# Side-chain replacements in a nanobody against an anti-sigma factor antagonist

The target is an anti-sigma factor antagonist from Streptosporangiaceae.

Target sequence: MTTPLEISVSEHKTVTVITLAGELDIATGDMVRSVVKELVGEGRTRVVIDASPLRFCDASGLEALLDSRAYILSVGGSLRLAGVHGVLALVLDVTGLRDLFVINKTPAESVTALSVTRQLSVV

Starting nanobody, numbered sequentially along the chain: EVQLVESGGGVVQPGRSLRLSCAASGFTISYYGMHWVRQAPGKGLEWIGNIISRRDIKYNPSLKSLVTISRDDSTNTLYLQMNSLRAEDTAIYYCARGHYSARSNRFDETFSSWGKGTLVTVSS

A model of the two together, with the target as the first chain:
Amino acid sequence: MTTPLEISVSEHKTVTVITLAGELDIATGDMVRSVVKELVGEGRTRVVIDASPLRFCDASGLEALLDSRAYILSVGGSLRLAGVHGVLALVLDVTGLRDLFVINKTPAESVTALSVTRQLSVV
Amino acid sequence: EVQLVESGGGVVQPGRSLRLSCAASGFTISYYGMHWVRQAPGKGLEWIGNIISRRDIKYNPSLKSLVTISRDDSTNTLYLQMNSLRAEDTAIYYCARGHYSARSNRFDETFSSWGKGTLVTVSS
């Protein structure tokens, strides 16, 4: 059955968590880009993408994550990946693109890291 | 739209060097595996090598000493440097984009897009 990508959005204070469950490919990658565009348009630019329930990822799917990263960074936001231990880890390891992302083991760790504000830039 | 355009082919004398270019548009070259493949007249396709990252470049063992693959991410361009060209290097040279995927613990790659090729003729 063609179960597409299920995207869940949750707020944790000033941090938005996007959870990706299912298959990230050419068809569903545009869904991720659209969600990120909407969040940025609402001023929500501290974003965590939780990929722990991702079951499939291809090159087009990874490109959607990279485009989303670039867009968030272009407006001064921050993006972290979490739950990178399944199919996304395999794609990132093989392609050598892991270092382009800031990655935490769990989404809770990512939320904590992004909840720390401009005070770090002065320390 | 994904597009790959090879250039730099032509007629060269044996023993000379030649650099081929593959200009990519519609996607970011550094996010994919990029390949060079050639086809000599009347022959099948011969894989030359690929580049996935700056540190992951692989070559056909039979051509390893003769070719160098590189890319320029700022111009979205793939290169093939060929040295000490011989008559048997006469071929149409293609660049191709590798489409990779992962499901469970399996990683696969297929060629998703090809250029139209550029002809290299090595003759006196």
């Amino acid at each position: 059955m063609t179960t597409p990508l299920e995207i869940s959005v949750s707020e944790h204070k000033t941090v938005t968590v996007i959870t990706l469950a299912g298959e990230l490919d050419i068809a569903t990658g545009d869904m991720v880009r659209s969600v990120v565009k909407e969040l940025v348009g609402e001023g929500r630019t501290r974003v965590v993408i939780d990929a722990s329930p991702l079951r499939f990822c291809d090159a087009s799917g990874l490109e959607a994550l990279l485009d989303s990263r670039a867009y968030i960074l272009s407006v001064g936001g921050s993006l972290r990946l979490a739950g990178v231990h399944g199919v996304l880890a395999l794609v990132l390891d093989v392609t050598g693109l892991r270092d382009l992302f800031v990655i935490n083991k769990t989404p809770a760790e990512s939320v904590t890291a992004l909840s720390v504000t401009r005070q770090l830039s002065v320390v | 739209e994904v597009q790959l355009v090879e250039s730099g082919g032509g007629v060269v004398q044996p023993g000379r060097s030649l650099r081929l270019s593959c200009a990519a548009s519609g996607f970011t070259i550094s996010y994919y595996g990029m390949h060079w493949v050639r086809q000599a007249p009347g022959k099948g396709l011969e894989w030359i090598g690929n580049i996935i990252s700056r540190r992951d470049i692989k070559y056909n063992p039979s051509l390893k000493s003769l070719v160098t693959i590189s890319r320029d991410d700022s111009t979205n361009t793939l290169y093939l440097q060929m040295n000490s060209l011989r008559a048997e290097d006469t071929a149409i040279y293609y660049c191709a984009r590798g489409h990779y995927s992962a499901r469970s613990n399996r990683f696969d790659e297929t060629f998703s897009s090809w250029g139209k090729g550029t002809l290299v003729t090595v003759s006196s």

All structures and outcomes here are computed predictions, and none has been tested by experiment.

## 1. F111L

Can F111L matter, when the binder's Phe111 in CDR3 has no consistent contact with the target? It can: this candidate is predicted to bind far more tightly than the start and becomes the running best. Leu111 makes no lasting contact either, and binder Tyr31 loses touch with target Glu63. The contacts do not explain the gain, though a smaller side chain may let CDR3 settle differently.

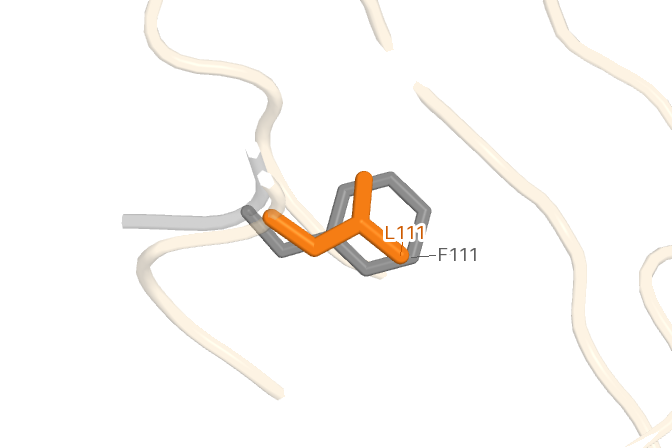
F111L, with the old side chain gray and the new one orange; target residues, blue in close-ups, are too distant to appear here. The close-ups each come from a single predicted structure, whose polar contacts are dashed; the discussion ignores those that don't recur across predictions.

## 2. Y32S

In CDR1, Tyr32 rests against target Ala59 and hydrogen-bonds to Glu63, so will Y32S serve by keeping a hydroxyl? Predicted binding is greatly reduced, and the replacement is dropped. The nanobody can no longer be placed reliably. Serine is probably too short to reach the carboxylate or cover the helix as the ring does.

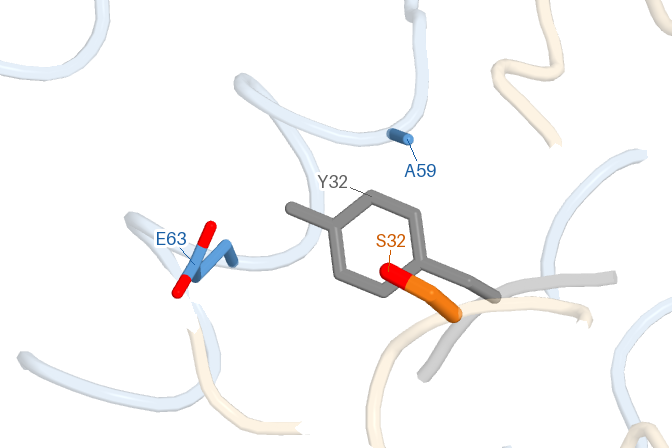
Y32S beside target Ala59 and Glu63.

## 3. H99Y

What follows from H99Y in CDR3, where histidine hydrogen-bonds to target Asp58 and lies against it and Ala59? Predicted binding is essentially unchanged, so His99 stays. Tyrosine keeps those contacts and adds a hydrogen bond to target Ser60, while binder Tyr31 regains target Glu63. An extra hydrogen bond may only repay the cost of taking its partners out of water.

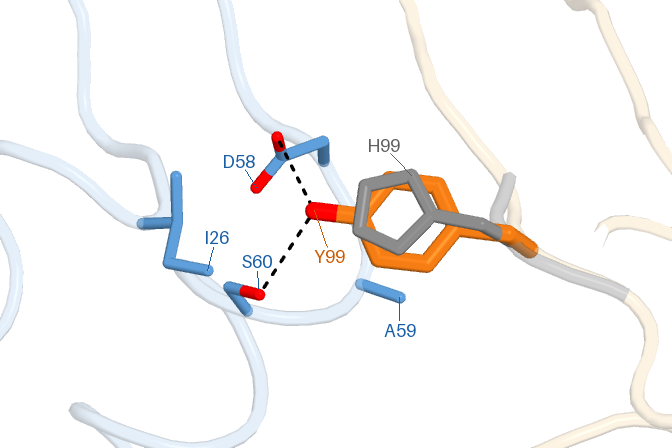
H99Y with target Ile26, Asp58, Ala59 and Ser60.

## 4. I52F

Ile52 in CDR2 touches target Val94; how does I52F fare beside that nonpolar residue? The predicted effect is strongly negative, and the running best keeps isoleucine. No dependable binding arrangement emerges. With the rest of the loop as it stands, the broad, rigid ring may be hard to accommodate.

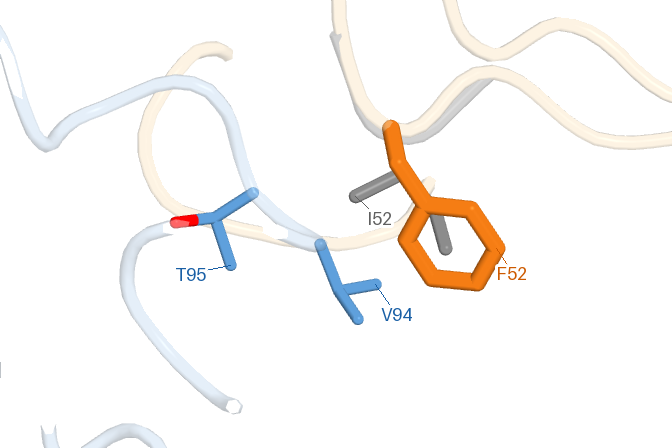
I52F overlaid on the running best's pose, near target Val94 and Thr95.

## 5. Y31F, N105S and R106K

Tyr31 in CDR1 contacts target Leu66 and Leu97, while Asn105 and Arg106 in CDR3 graze target Leu90. What do Y31F, N105S and R106K do together? The candidate is predicted to bind much more weakly and is set aside. Its position on the target is uncertain. Each replacement is chemically mild, and the loss cannot be assigned to any one of them.

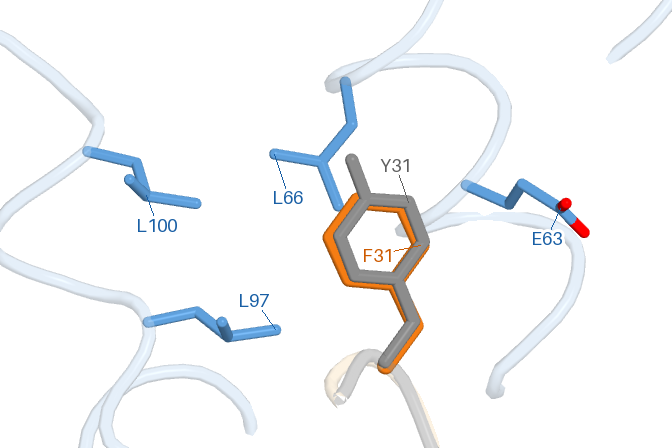
Y31F superimposed on the running best's pose, with target Glu63, Leu66, Leu97 and Leu100.

## 6. R103W

Arg103 in CDR3 forms a salt bridge with target Glu23 and leans on Phe56, so what comes of trading charge for an aromatic ring with R103W? Predicted binding is sharply reduced, and arginine remains. No clear placement is found. Tryptophan could in principle stack with phenylalanine, but it cannot pair with a negative charge, which likely matters here.

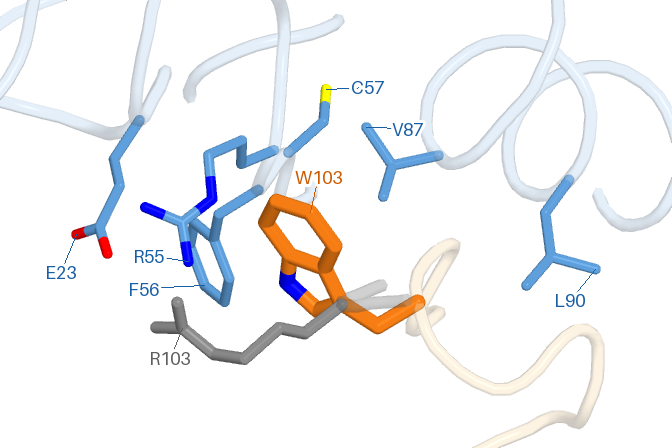
R103W laid onto the running best's pose, with target residues including Glu23, Arg55 and Phe56.

## 7. I52L, A102D and N105S

Ala102 in CDR3 shares a backbone hydrogen bond with target Cys57 and nestles against Val87 and Leu90. How does A102D fare alongside I52L, at the contact with target Val94, and N105S, at the fringe of Leu90? The predicted effect is heavily negative, and none is kept. The binding mode is unresolved. Putting a carboxylate against nonpolar side chains is a plausible cause, although it is not tested alone.

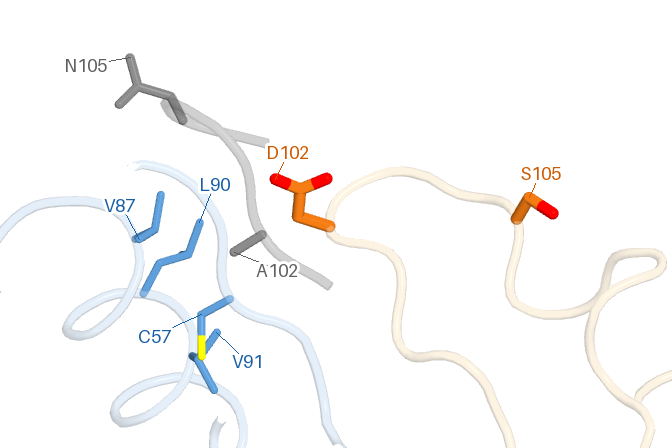
A102D and N105S overlaid on the running best's pose, near target Cys57, Val87, Leu90 and Val91.

## 8. I52F, S53H and S101Y

In CDR2, Ile52 meets target Val94, and Ser53 only brushes target Val94, Thr95 and Gly96. In CDR3, Ser101 lies against target Phe56 and Asp58. What happens with I52F, S53H and S101Y combined? Predicted binding is greatly improved, and all three enter the running best.

Phe52 now contacts target Thr95. His53 forms a backbone-to-backbone hydrogen bond with that threonine and covers target Gly96 and Leu97. Tyr101 keeps serine's partners, and binder Phe107 gains target Val91. Since I52F alone is unfavorable, context evidently matters: perhaps histidine secures CDR2 at the end of the target helix in a way that accommodates the ring.

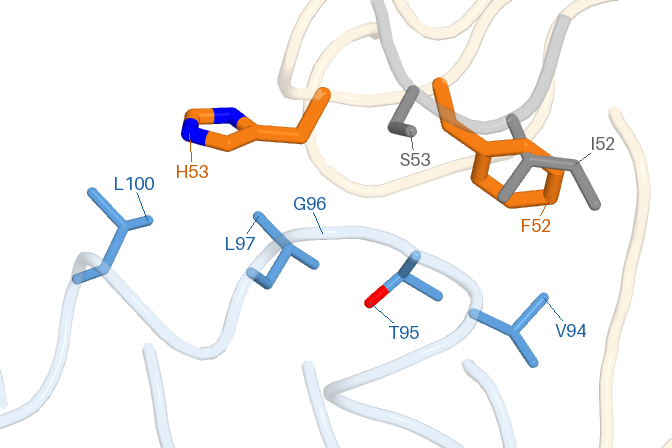
S53H and I52F with target Val94, Thr95, Gly96 and Leu97.

## 9. H53S

What if H53S alone reverses the residue that bonds to target Thr95 and covers Gly96 and Leu97? This candidate is predicted to bind far more weakly, so His53 is retained. The complex loses its well-defined arrangement. Serine has the same backbone groups, which suggests that histidine's side chain holds the loop where the hydrogen bond can form.

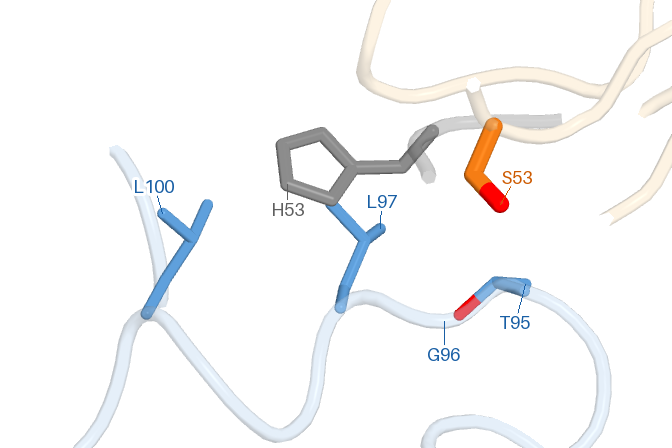
H53S superimposed on the running best's pose, beside target Thr95, Gly96 and Leu97.

## 10. Y101F, N105V and F107I

Within CDR3, Tyr101 contacts target Phe56 and Asp58, Asn105 skims target Leu90, and Phe107 spans target Leu90, Val91 and Val94. Where do Y101F, N105V and F107I lead? They have a large negative predicted effect, and the running best stands. The model offers no trustworthy placement. Losing the ring over the nonpolar helix face could contribute, as could two β-branched residues altering the loop, but these causes cannot be separated.

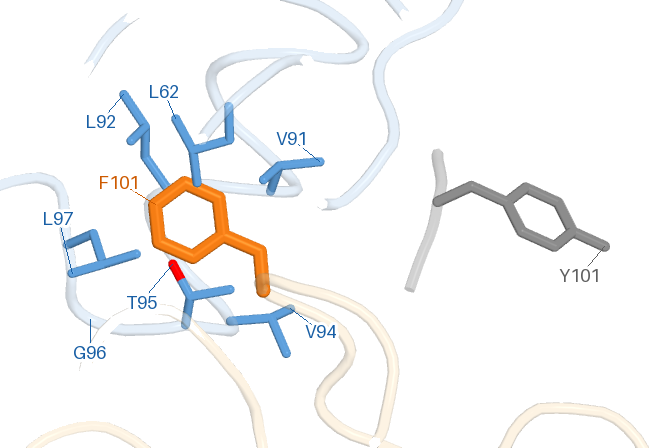
Y101F laid onto the running best's pose, with target residues including Leu62, Val91, Val94 and Thr95.

## 11. Y101S

Does Y101S make a difference, removing the binder's ring from beside target Phe56 and Asp58? Predicted binding is about the same, and the running best keeps Tyr101. Serine touches both partners, and binder Arg54 gains packing against target Asp99. The ring therefore seems dispensable, pointing to the CDR2 pair as the source of candidate 8's gain.

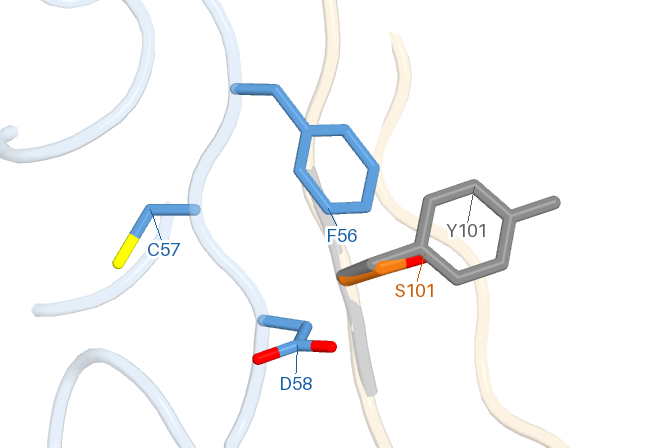
Y101S with target Phe56, Cys57 and Asp58.

## 12. F52D

The binder's Phe52 sits against target Thr95, a residue with both a hydroxyl and a methyl group; would F52D suit it? Predicted binding is severely reduced, and phenylalanine stays. The nanobody has no convincing position. Aspartate probably gives up nonpolar contact while placing a charge where water cannot easily reach it.

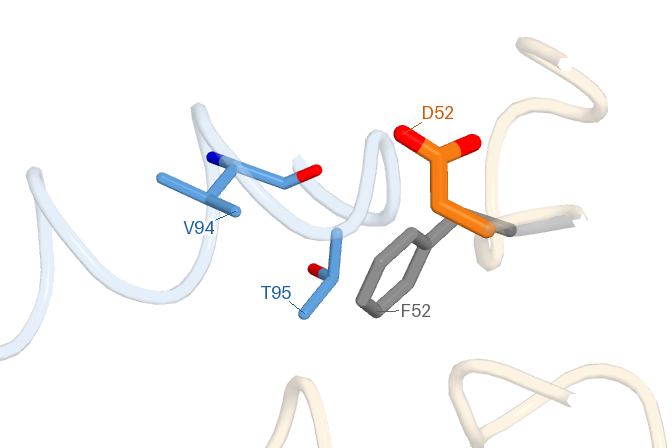
F52D overlaid on the running best's pose, near target Val94 and Thr95.

## 13. Y32F, H53S and A102V

Binder Tyr32 engages target Ala59 and Glu63, His53 holds the target's Thr95 to Leu97 stretch, and Ala102 meets target Cys57, Val87 and Leu90. What is the sum of Y32F, H53S and A102V? The candidate is predicted to bind much more weakly and is not carried forward.

The nanobody shifts on the target. Phe32 keeps its packing but lacks the hydrogen bond to Glu63, and Ser53 has no stable contact. Val102 preserves alanine's contacts and adds target Val91, which binder Tyr100 and Phe107 both lose, while binder His99 loses target Ala59. Valine may crowd its neighbors, but H53S is damaging alone and could account for the outcome.

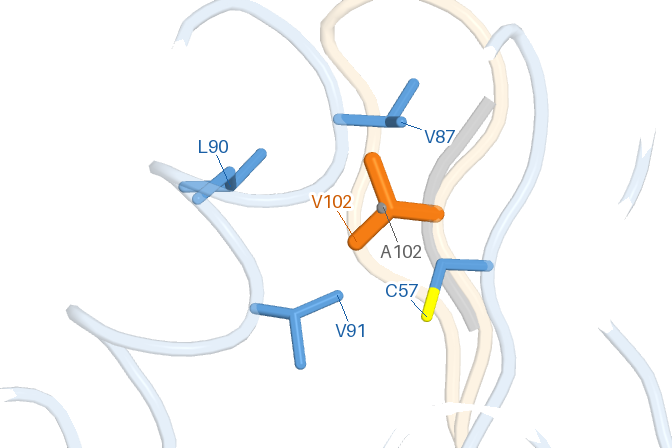
A102V among target Cys57, Val87, Leu90 and Val91.

## 14. R106N

Arg106 in CDR3 makes only glancing contact with target Leu90, so how much does R106N change? The predicted effect is large and negative, leaving arginine in place. No reliable complex is obtained. So faint a contact does not explain this; arginine may instead support the loop's shape or supply useful charge.

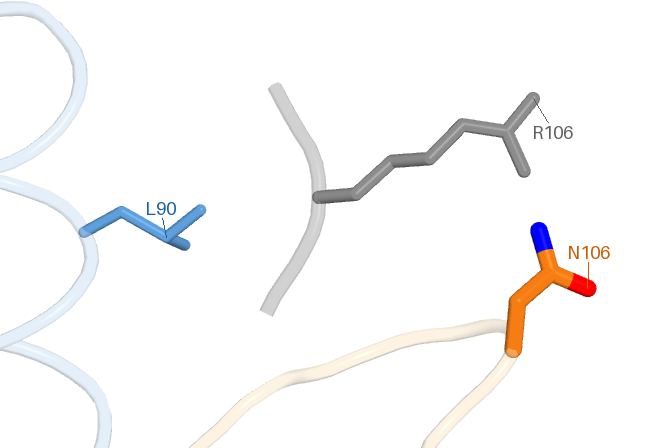
R106N superimposed on the running best's pose, beside target Leu90.

## 15. R103M

With R103M, can a long, flexible methionine stand in for the binder arginine that pairs with target Glu23 and touches Phe56? Predicted binding is much reduced, and Arg103 is kept. The placement is uncertain, as with tryptophan. Two differently shaped neutral residues now fare alike, strengthening the inference that the salt bridge matters.

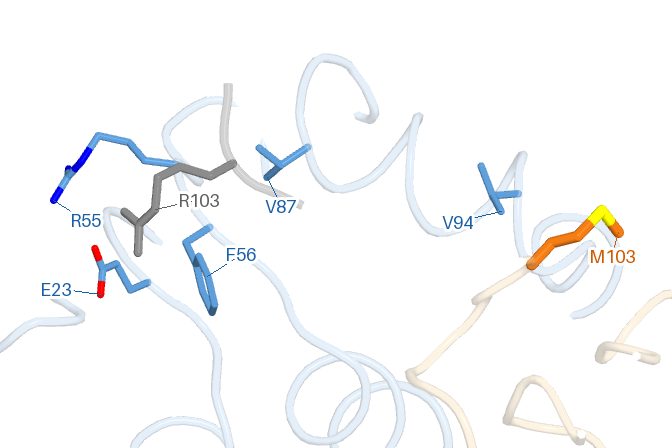
R103M laid onto the running best's pose, with target residues including Glu23, Arg55 and Phe56.

## 16. Y32K, A102F and F107V

Binder Tyr32 hydrogen-bonds to target Glu63, Ala102 fits against target Val87 and Leu90, and Phe107 covers target Leu90, Val91 and Val94. How do Y32K, A102F and F107V play out? The combination is predicted to bind far more weakly and is discarded. Its contacts cannot be read with confidence. Lysine could in principle pair with Glu63, but two contacting rings are lost, and a new one may not fit in alanine's space. No single cause is isolated.

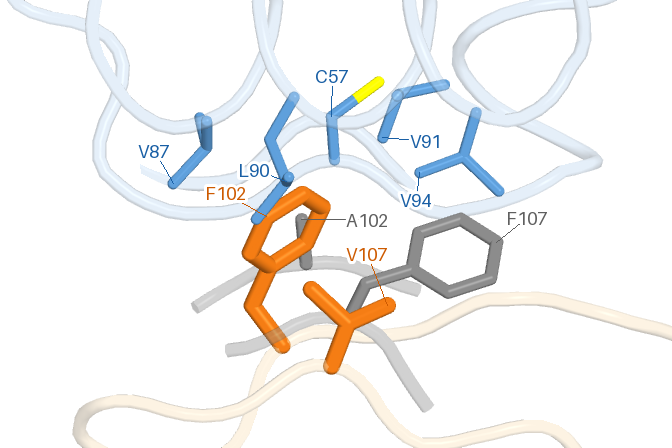
A102F and F107V overlaid on the running best's pose, near target Cys57, Val87, Leu90, Val91 and Val94.

## 17. S30N, Y32A and F107I

Ser30 in CDR1 just reaches target Leu97, Tyr32 meets target Ala59 and Glu63, and Phe107 lies across target Leu90, Val91 and Val94. What results from S30N, Y32A and F107I? The predicted effect is strongly negative, so the running best is unchanged.

Neither Asn30 nor Ala32 holds a contact, while Ile107 keeps phenylalanine's partners. Binder Arg97 gains a salt bridge to target Glu63, but His53 loses its bond to target Thr95 and its contact with Gly96, and His99 loses target Ala59. Removing Tyr32 is a likely contributor, given Y32S, and the new salt bridge apparently does not compensate.

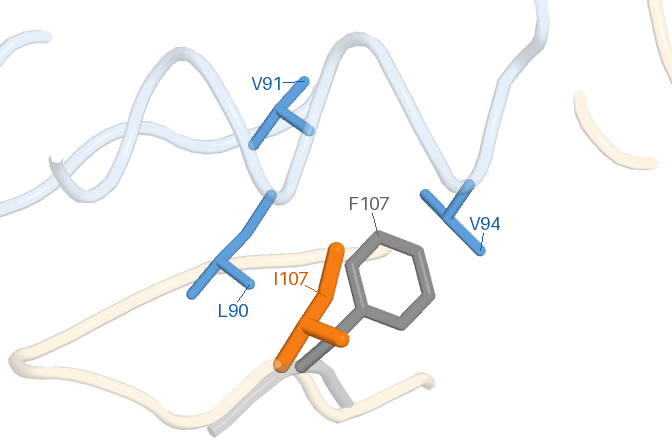
F107I against target Leu90, Val91 and Val94.

## The overall best and what the target favors

Candidate 8 is the overall best, carrying I52F, S53H, S101Y and F111L. It is predicted to bind far more tightly than the start, with moderate confidence in the modelled interface.

Final sequence: EVQLVESGGGVVQPGRSLRLSCAASGFTISYYGMHWVRQAPGKGLEWIGNIFHRRDIKYNPSLKSLVTISRDDSTNTLYLQMNSLRAEDTAIYYCARGHYYARSNRFDETLSSWGKGTLVTVSS

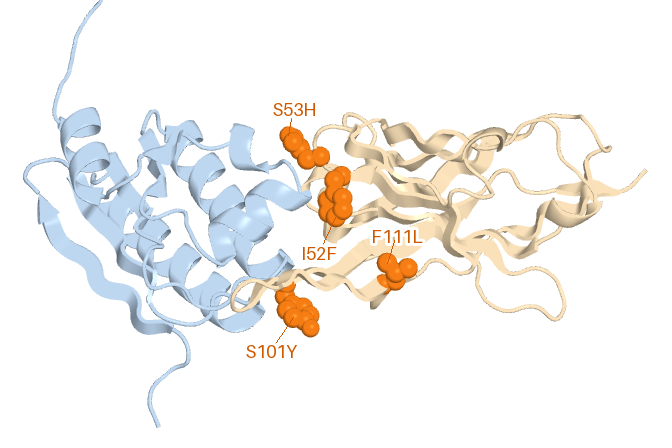
The whole final complex, with the target pale blue, the binder pale orange and side chains that differ from the start as orange spheres.

The predictions favor a binder that combines backbone hydrogen bonds with nonpolar cover of the target's helices. Binder His53, Tyr100 and Ala102 pair with the backbones of target Thr95, Ala59 and Cys57, respectively. Rings supply much of the cover: Tyr31 over target Leu66 and Leu97, Tyr100 over target Leu62 and Val91, and Phe107 over target Leu90, Val91 and Val94. The target's acidic Glu23, Asp58, Glu63 and Asp99 are met by binder Arg103, His99, Tyr32 and Arg54, in that order.

Single replacements most clearly support tyrosine at binder position 32, histidine at 53 alongside Phe52, arginine at 103 and 106, and leucine at 111. Position 99 accepts histidine or tyrosine, and 101 serine or tyrosine. A small residue at 102 and a ring at 107 look prudent, although that evidence comes only from combined replacements. The predictions disfavor aspartate at 52, Phe52 paired with Ser53, a short side chain at 32, and loss of the positive charge at 103 or 106.